Interviewer: The target is a DUF5615 domain-containing protein from the Patescibacteria group: MKFIADENLGIRVPKYLKSLGFDIVAVKEIAQGRLDADILDIANKEQRILITLDKDFGELVFKQKLIHSGVILLRLKDESVENKEKVLLRELKSKKKFENKFTVISDPKKGRITSQ

The starting antibody Fv, with each chain numbered sequentially, is: VH: QVQLVQSGAEVKKPGSSVKVSCKASGGTLDDDAIGWVRQAPGQGLEWVGSVFPVLDVTNYARKFQGRVTITADKSSNIAYMELTSLRFEDTAVYYCARMKSAGYTVSDPDDDDYKDVWGQGTTVTVSS VL: QSALTQPPSASGSPGQSVTISCTGTYNDVGIYSDFSWYQQHAGKVPKLMIFEDSERPSGVPDRFSGSKSGNTASLTVSGLQAEDEADYYCSSIDIRDITLVFGGGTKLTVL

Designer: All structures and outcomes here are computed rather than measured, with each effect reflecting how a model judges the predicted interface.

Interviewer: The first step is light Asp97→Glu, in CDR-L3. What happens?

Designer: Predicted binding is about the same, so the starting design remains the working design. Either residue hydrogen-bonds to target Lys65 through its backbone, which a longer side chain need not disturb.

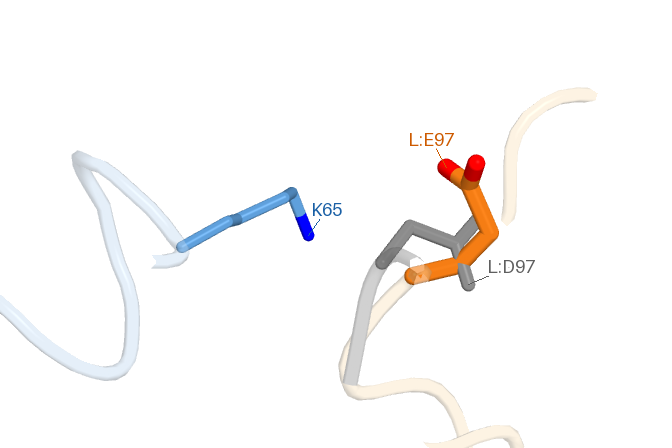
Light Asp97→Glu beside target Lys65, with the old side chain gray, the new one orange and target residues blue. In every panel, a dashed line is a polar contact in that particular model; the text follows the consensus of the predictions, so the two can differ.

Interviewer: What about heavy Asp111→Asn, in CDR-H3?

Designer: It is expected to make little difference, and is not kept. The aspartate has no steady target contact and the asparagine only grazes target Thr114, so the charge here seems to matter little.

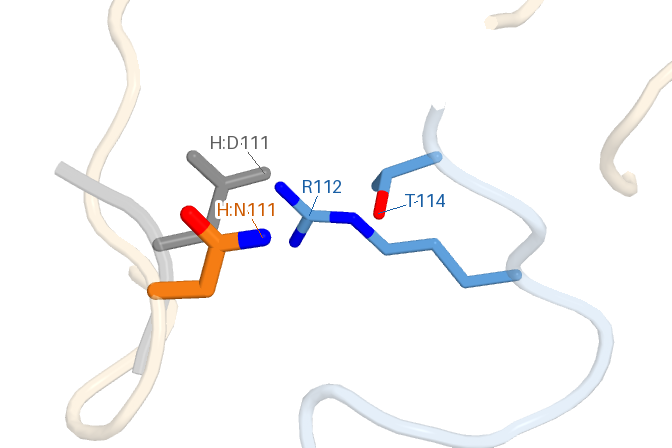
Heavy Asp111→Asn with target Arg112 and Thr114.

Interviewer: And light Ile95→Arg, in CDR-L3?

Designer: That is a predicted gain, and it enters the working design. The isoleucine makes no lasting contact, whereas arginine hydrogen-bonds to target Asn44 and the backbone of target His68. Its length and polar tip probably let it reach partners that isoleucine cannot use. Heavy Tyr60 and light Ile98 also pick up contacts with target Lys65.

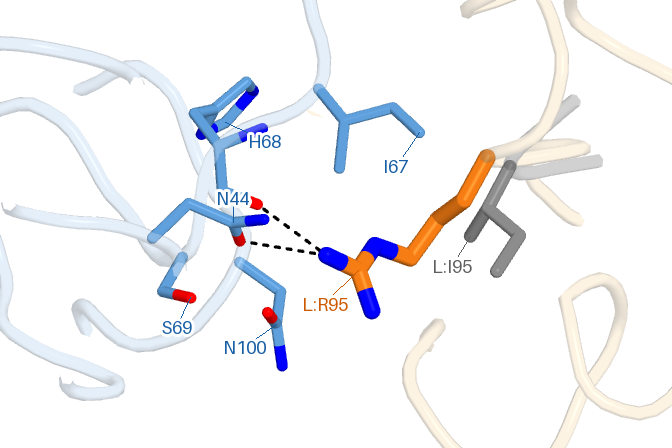
Light Ile95→Arg with target Asn44, Ile67, His68, Ser69 and Asn100.

Interviewer: How does heavy Leu55→Ser fare, in CDR-H2?

Designer: It is predicted to diminish binding sharply, so leucine stays. Leucine lies against target Phe62 and Phe102, and a small, polar serine probably leaves that hydrophobic patch poorly covered. The variant's placement on the target is too uncertain to describe new contacts.

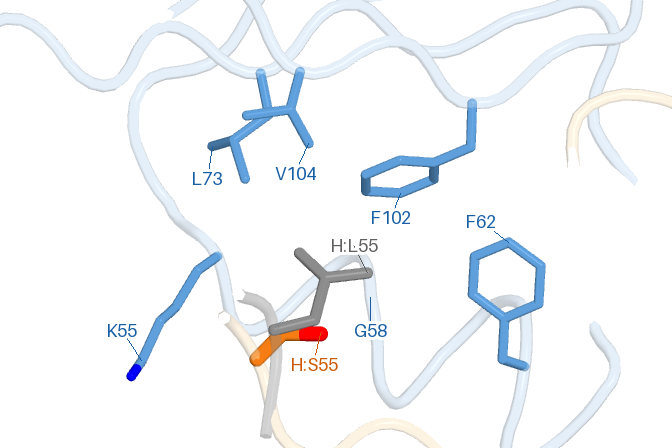
Heavy Leu55→Ser, laid onto the earlier design's pose, with target Lys55, Gly58, Phe62, Leu73, Phe102 and Val104.

Interviewer: What does light Tyr32→Phe do, in CDR-L1?

Designer: The prediction hardly moves, and tyrosine is retained. The hydrogen bond to target Asn100 comes from this residue's backbone and survives the edit, so the ring's hydroxyl appears dispensable.

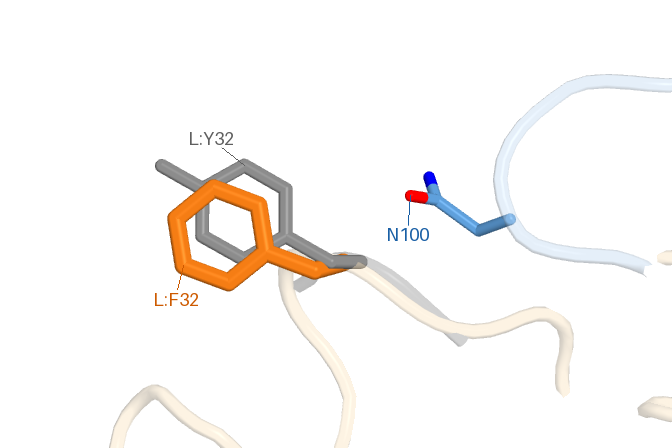
Light Tyr32→Phe beside target Asn100.

Interviewer: Next come light Phe35→Val, in CDR-L1, and light Arg95→Ile together.

Designer: The pair is expected to hurt and is dropped. Light 35 has no steady target contact with either residue. At light 95, the hydrogen bonds to target Asn44 and His68 give way to a faint touch on target Ile67. Undoing the earlier gain probably contributes, though an indirect effect of the valine cannot be excluded.

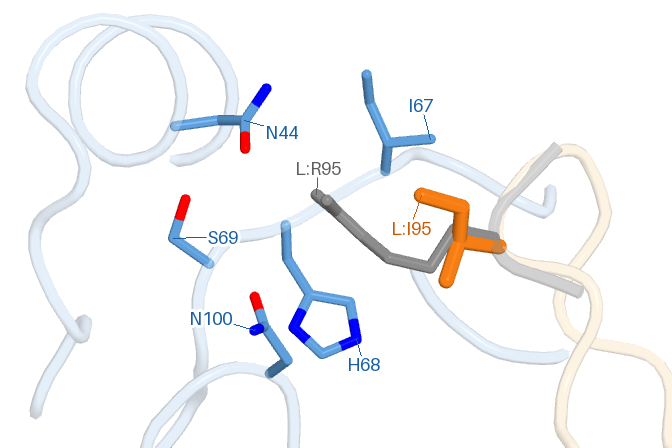
Light Arg95→Ile with target Asn44, Ile67, His68, Ser69 and Asn100.

Interviewer: What about heavy Val54→Ala, in CDR-H2?

Designer: It is neutral in the prediction, and valine stays. Valine rests against target Arg75 and Val104, while alanine only brushes target Lys55 and Arg75. That packing seems to count for much less than the packing of heavy Leu55 next door.

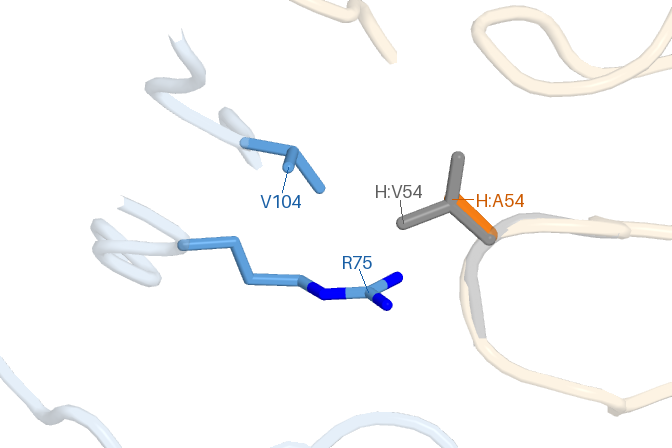
Heavy Val54→Ala with target Arg75 and Val104.

Interviewer: And heavy Phe52→Asn with heavy Asn59→Thr, both in CDR-H2?

Designer: Together they give a predicted loss, so neither is kept. The ring at heavy 52 lies against target Phe62, and asparagine loses that contact. Threonine at heavy 59 still meets target Phe62 but gives up the hydrogen bond to target Lys65. Either could matter, as could the contacts lost by heavy Val54 and Val57.

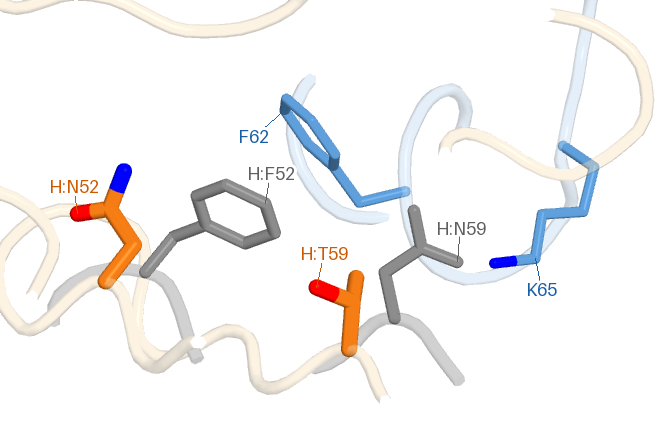
Heavy Asn59→Thr and Phe52→Asn with target Phe62 and Lys65.

Interviewer: What does heavy Asn59→His do alone?

Designer: No real change is expected, and asparagine remains. Histidine keeps the contact with target Phe62 and leans on target Lys65 instead of hydrogen-bonding to it. The bond therefore seems replaceable, at least by a ring that meets both residues.

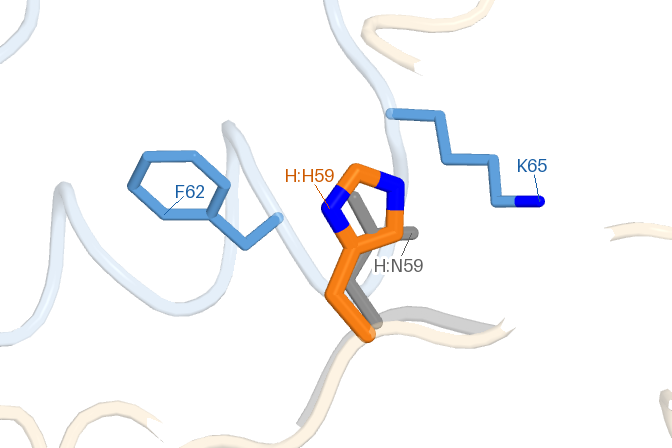
Heavy Asn59→His with target Phe62 and Lys65.

Interviewer: The next step pairs heavy Phe52→Tyr with heavy Thr58→Asp, also in CDR-H2.

Designer: They are predicted to boost binding, and both join the working design. Tyrosine preserves the aromatic contact with target Phe62. Threonine only skims target Phe62 and Lys63, while aspartate forms a salt bridge with that lysine. The charge pairing is a plausible cause, but neither edit appears alone.

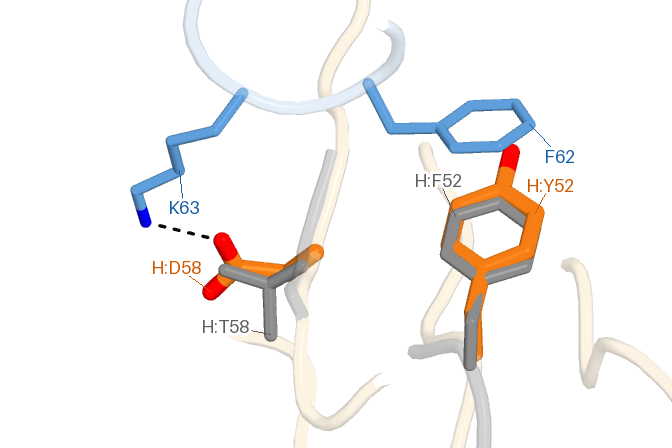
Heavy Thr58→Asp and Phe52→Tyr with target Phe62 and Lys63.

Interviewer: How about heavy Tyr104→Phe with heavy Thr105→Arg, in CDR-H3?

Designer: This pair is expected to help, and both are carried forward. Like tyrosine, phenylalanine sits against target Phe62, Phe102 and Val104, a nonpolar setting that may have little use for a hydroxyl. Arginine keeps the backbone hydrogen bonds to the target strand at Phe102 and Val104. It trades threonine's contact with target Thr103 for packing along target Lys96 and a hydrogen bond to the backbone of target Lys97. That reach may help, though the edits cannot be separated.

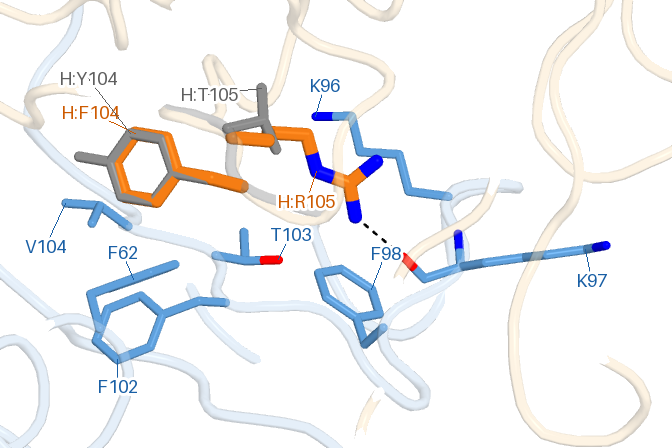
Heavy Thr105→Arg and Tyr104→Phe with target Phe62, Lys96, Lys97, Phe98, Phe102, Thr103 and Val104.

Interviewer: And heavy Asn59→Tyr with heavy Gly103→Val, in CDR-H3?

Designer: The result is a large predicted loss, and the working design stands. Tyrosine swaps the hydrogen bond to target Lys65 for packing. Valine keeps glycine's backbone bond to target Phe102 and adds contact with target Phe62, which the tyrosine also touches. Heavy Tyr60 loses its bond to target Lys65. The combined bulk may crowd this area, but the contacts do not single out either edit.

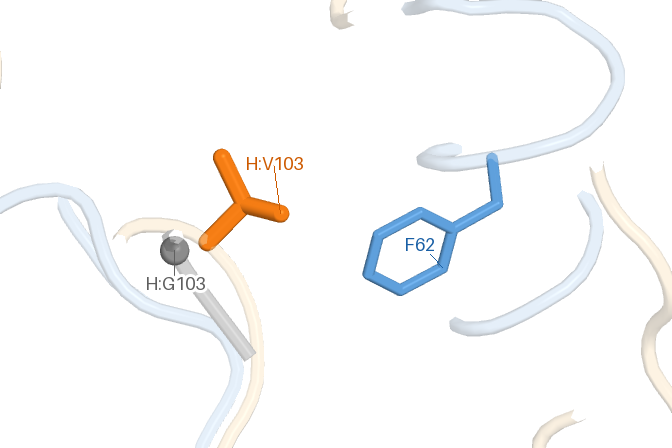
Heavy Gly103→Val beside target Phe62.

Interviewer: What about heavy Leu55→Asn with heavy Asp58→Leu?

Designer: They are expected to hurt badly and are discarded. The edits remove both the leucine covering target Phe62 and Phe102 and the aspartate paired with target Lys63, and no reliable binding position emerges. The serine result suggests a polar residue at heavy 55 could suffice, but the lost salt bridge may contribute.

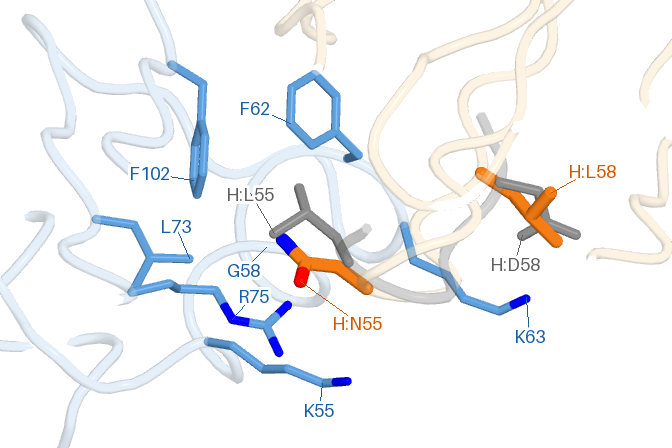
Heavy Leu55→Asn and Asp58→Leu, laid onto the earlier design's pose, with target Lys55, Gly58, Phe62, Lys63, Leu73, Arg75 and Phe102.

Interviewer: Now heavy Phe104→Ile with heavy Ser107→Asp, both in CDR-H3?

Designer: Predicted binding diminishes greatly, so neither stays. Isoleucine scarcely reaches target Phe62, Phe102 and Val104, which the ring covers. Serine hydrogen-bonds to target Glu91 and Lys96, whereas aspartate forms a salt bridge with the lysine but brings its negative charge near the glutamate. The antibody shifts, and heavy Gly103 loses its backbone bond to target Phe102. Poorer packing and repulsion could each be responsible.

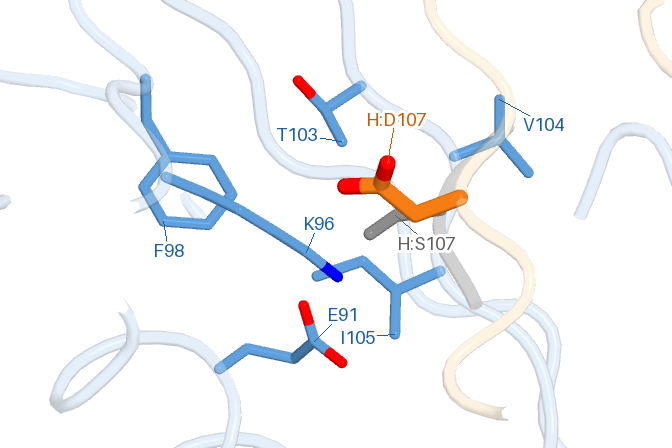
Heavy Ser107→Asp with target Glu91, Lys96, Phe98, Thr103, Val104 and Ile105.

Interviewer: How does heavy Val57→Thr fare, in CDR-H2?

Designer: It brings a predicted gain and becomes part of the working design. Threonine keeps valine's contacts with target Glu59 and Phe62, though not with target Gly58, and neighboring heavy Asp56 gains a salt bridge to target Lys55. A similarly shaped but more polar side chain may suit this charged edge, although the benefit could be indirect.

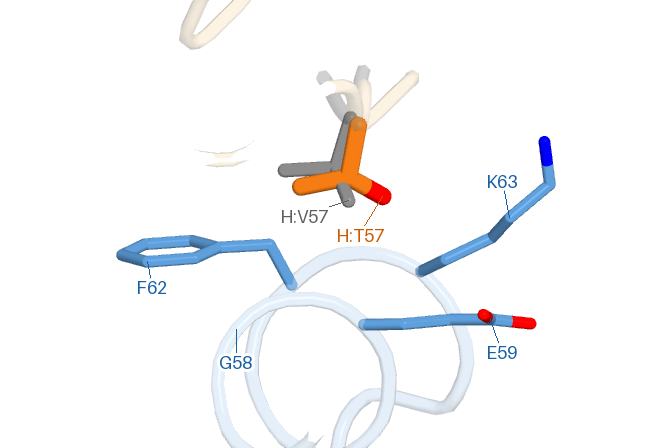
Heavy Val57→Thr with target Gly58, Glu59, Phe62 and Lys63.

Interviewer: And heavy Leu55→Phe?

Designer: That is predicted to diminish binding steeply, and leucine is retained. The ring keeps leucine's contacts with target Gly58, Phe62 and Phe102 and adds target Lys55 and Leu73. Its neighbors lose out: heavy Val54 parts from target Val104, heavy Asp56 from target Lys55, and heavy Thr57 from target Glu59. Taken with the polar variants, this suggests the site needs both hydrophobicity and a fit like leucine's.

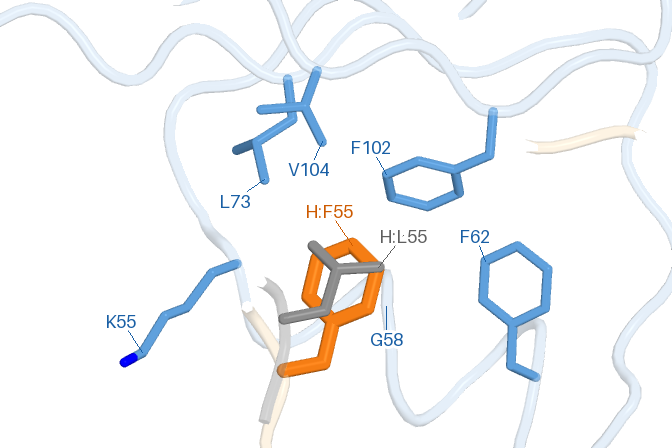
Heavy Leu55→Phe with target Lys55, Gly58, Phe62, Leu73, Phe102 and Val104.

Interviewer: What does heavy Gly103→Leu do?

Designer: It is expected neither to help nor to hurt, so glycine stays. The backbone bond to target Phe102 persists, and the leucine side chain finds no steady partner. Bulk here alone is thus unlikely to explain the earlier loss, which may reflect valine's branching, the tyrosine at heavy 59, or their combination.

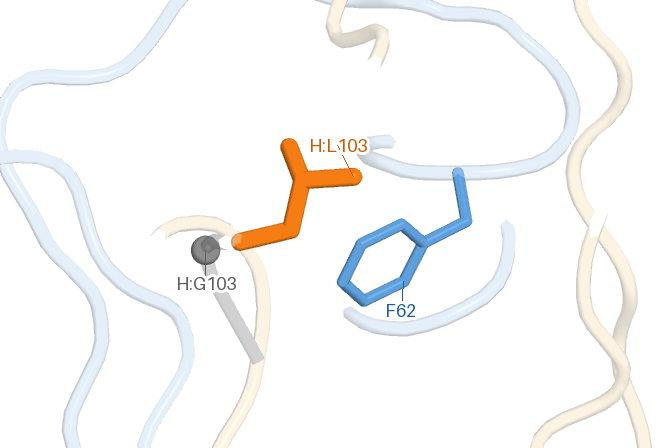
Heavy Gly103→Leu beside target Phe62.

Interviewer: Which design comes out best overall?

Designer: The one carrying light Ile95→Arg and heavy Phe52→Tyr, Val57→Thr, Thr58→Asp, Tyr104→Phe and Thr105→Arg. It shows a large predicted gain over the start, with a confidently modelled interface: VH: QVQLVQSGAEVKKPGSSVKVSCKASGGTLDDDAIGWVRQAPGQGLEWVGSVYPVLDTDNYARKFQGRVTITADKSSNIAYMELTSLRFEDTAVYYCARMKSAGFRVSDPDDDDYKDVWGQGTTVTVSS VL: QSALTQPPSASGSPGQSVTISCTGTYNDVGIYSDFSWYQQHAGKVPKLMIFEDSERPSGVPDRFSGSKSGNTASLTVSGLQAEDEADYYCSSIDRRDITLVFGGGTKLTVL

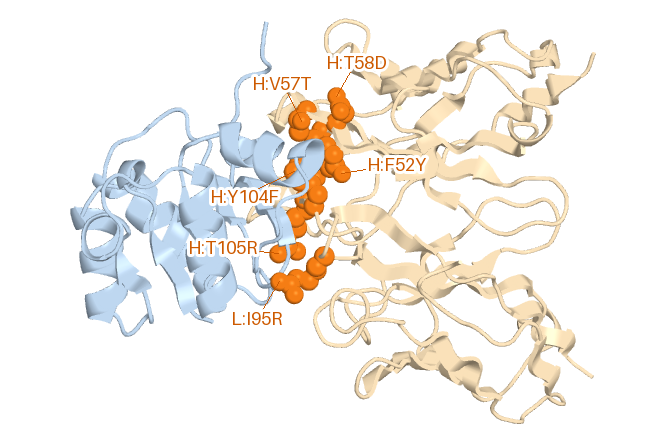
The whole final complex, with the target pale blue, the binder pale orange and side chains that differ from the start as orange spheres.

Interviewer: So what does this target want from a binder?

Designer: The predictions favor a well-fitted hydrophobic cover over target Phe62, Phe102 and Val104, with leucine at heavy 55 and aromatic rings at heavy 52 and 104. Beside it, the backbone of heavy 103, 105 and 107 pairs with the target strand.

Around that center they favor polar residues matched to their partners. Arginine at light 95 reaches target Asn44 and His68, and threonine suits heavy 57. Aspartates at heavy 56 and 58 meet target Lys55 and Lys63, and arginine at heavy 105 reaches the backbone of target Lys97, though the support for heavy 58 and 105 comes from paired edits. Light 32 and 97 and heavy 54 and 111 tolerate the modest changes tried.

The predictions most clearly disfavor making heavy 55 either small and polar or larger and aromatic. With less certainty, they argue against removing the rings at heavy 52 or 104, placing an acid at heavy 107 near target Glu91, and enlarging heavy 59 and 103 together.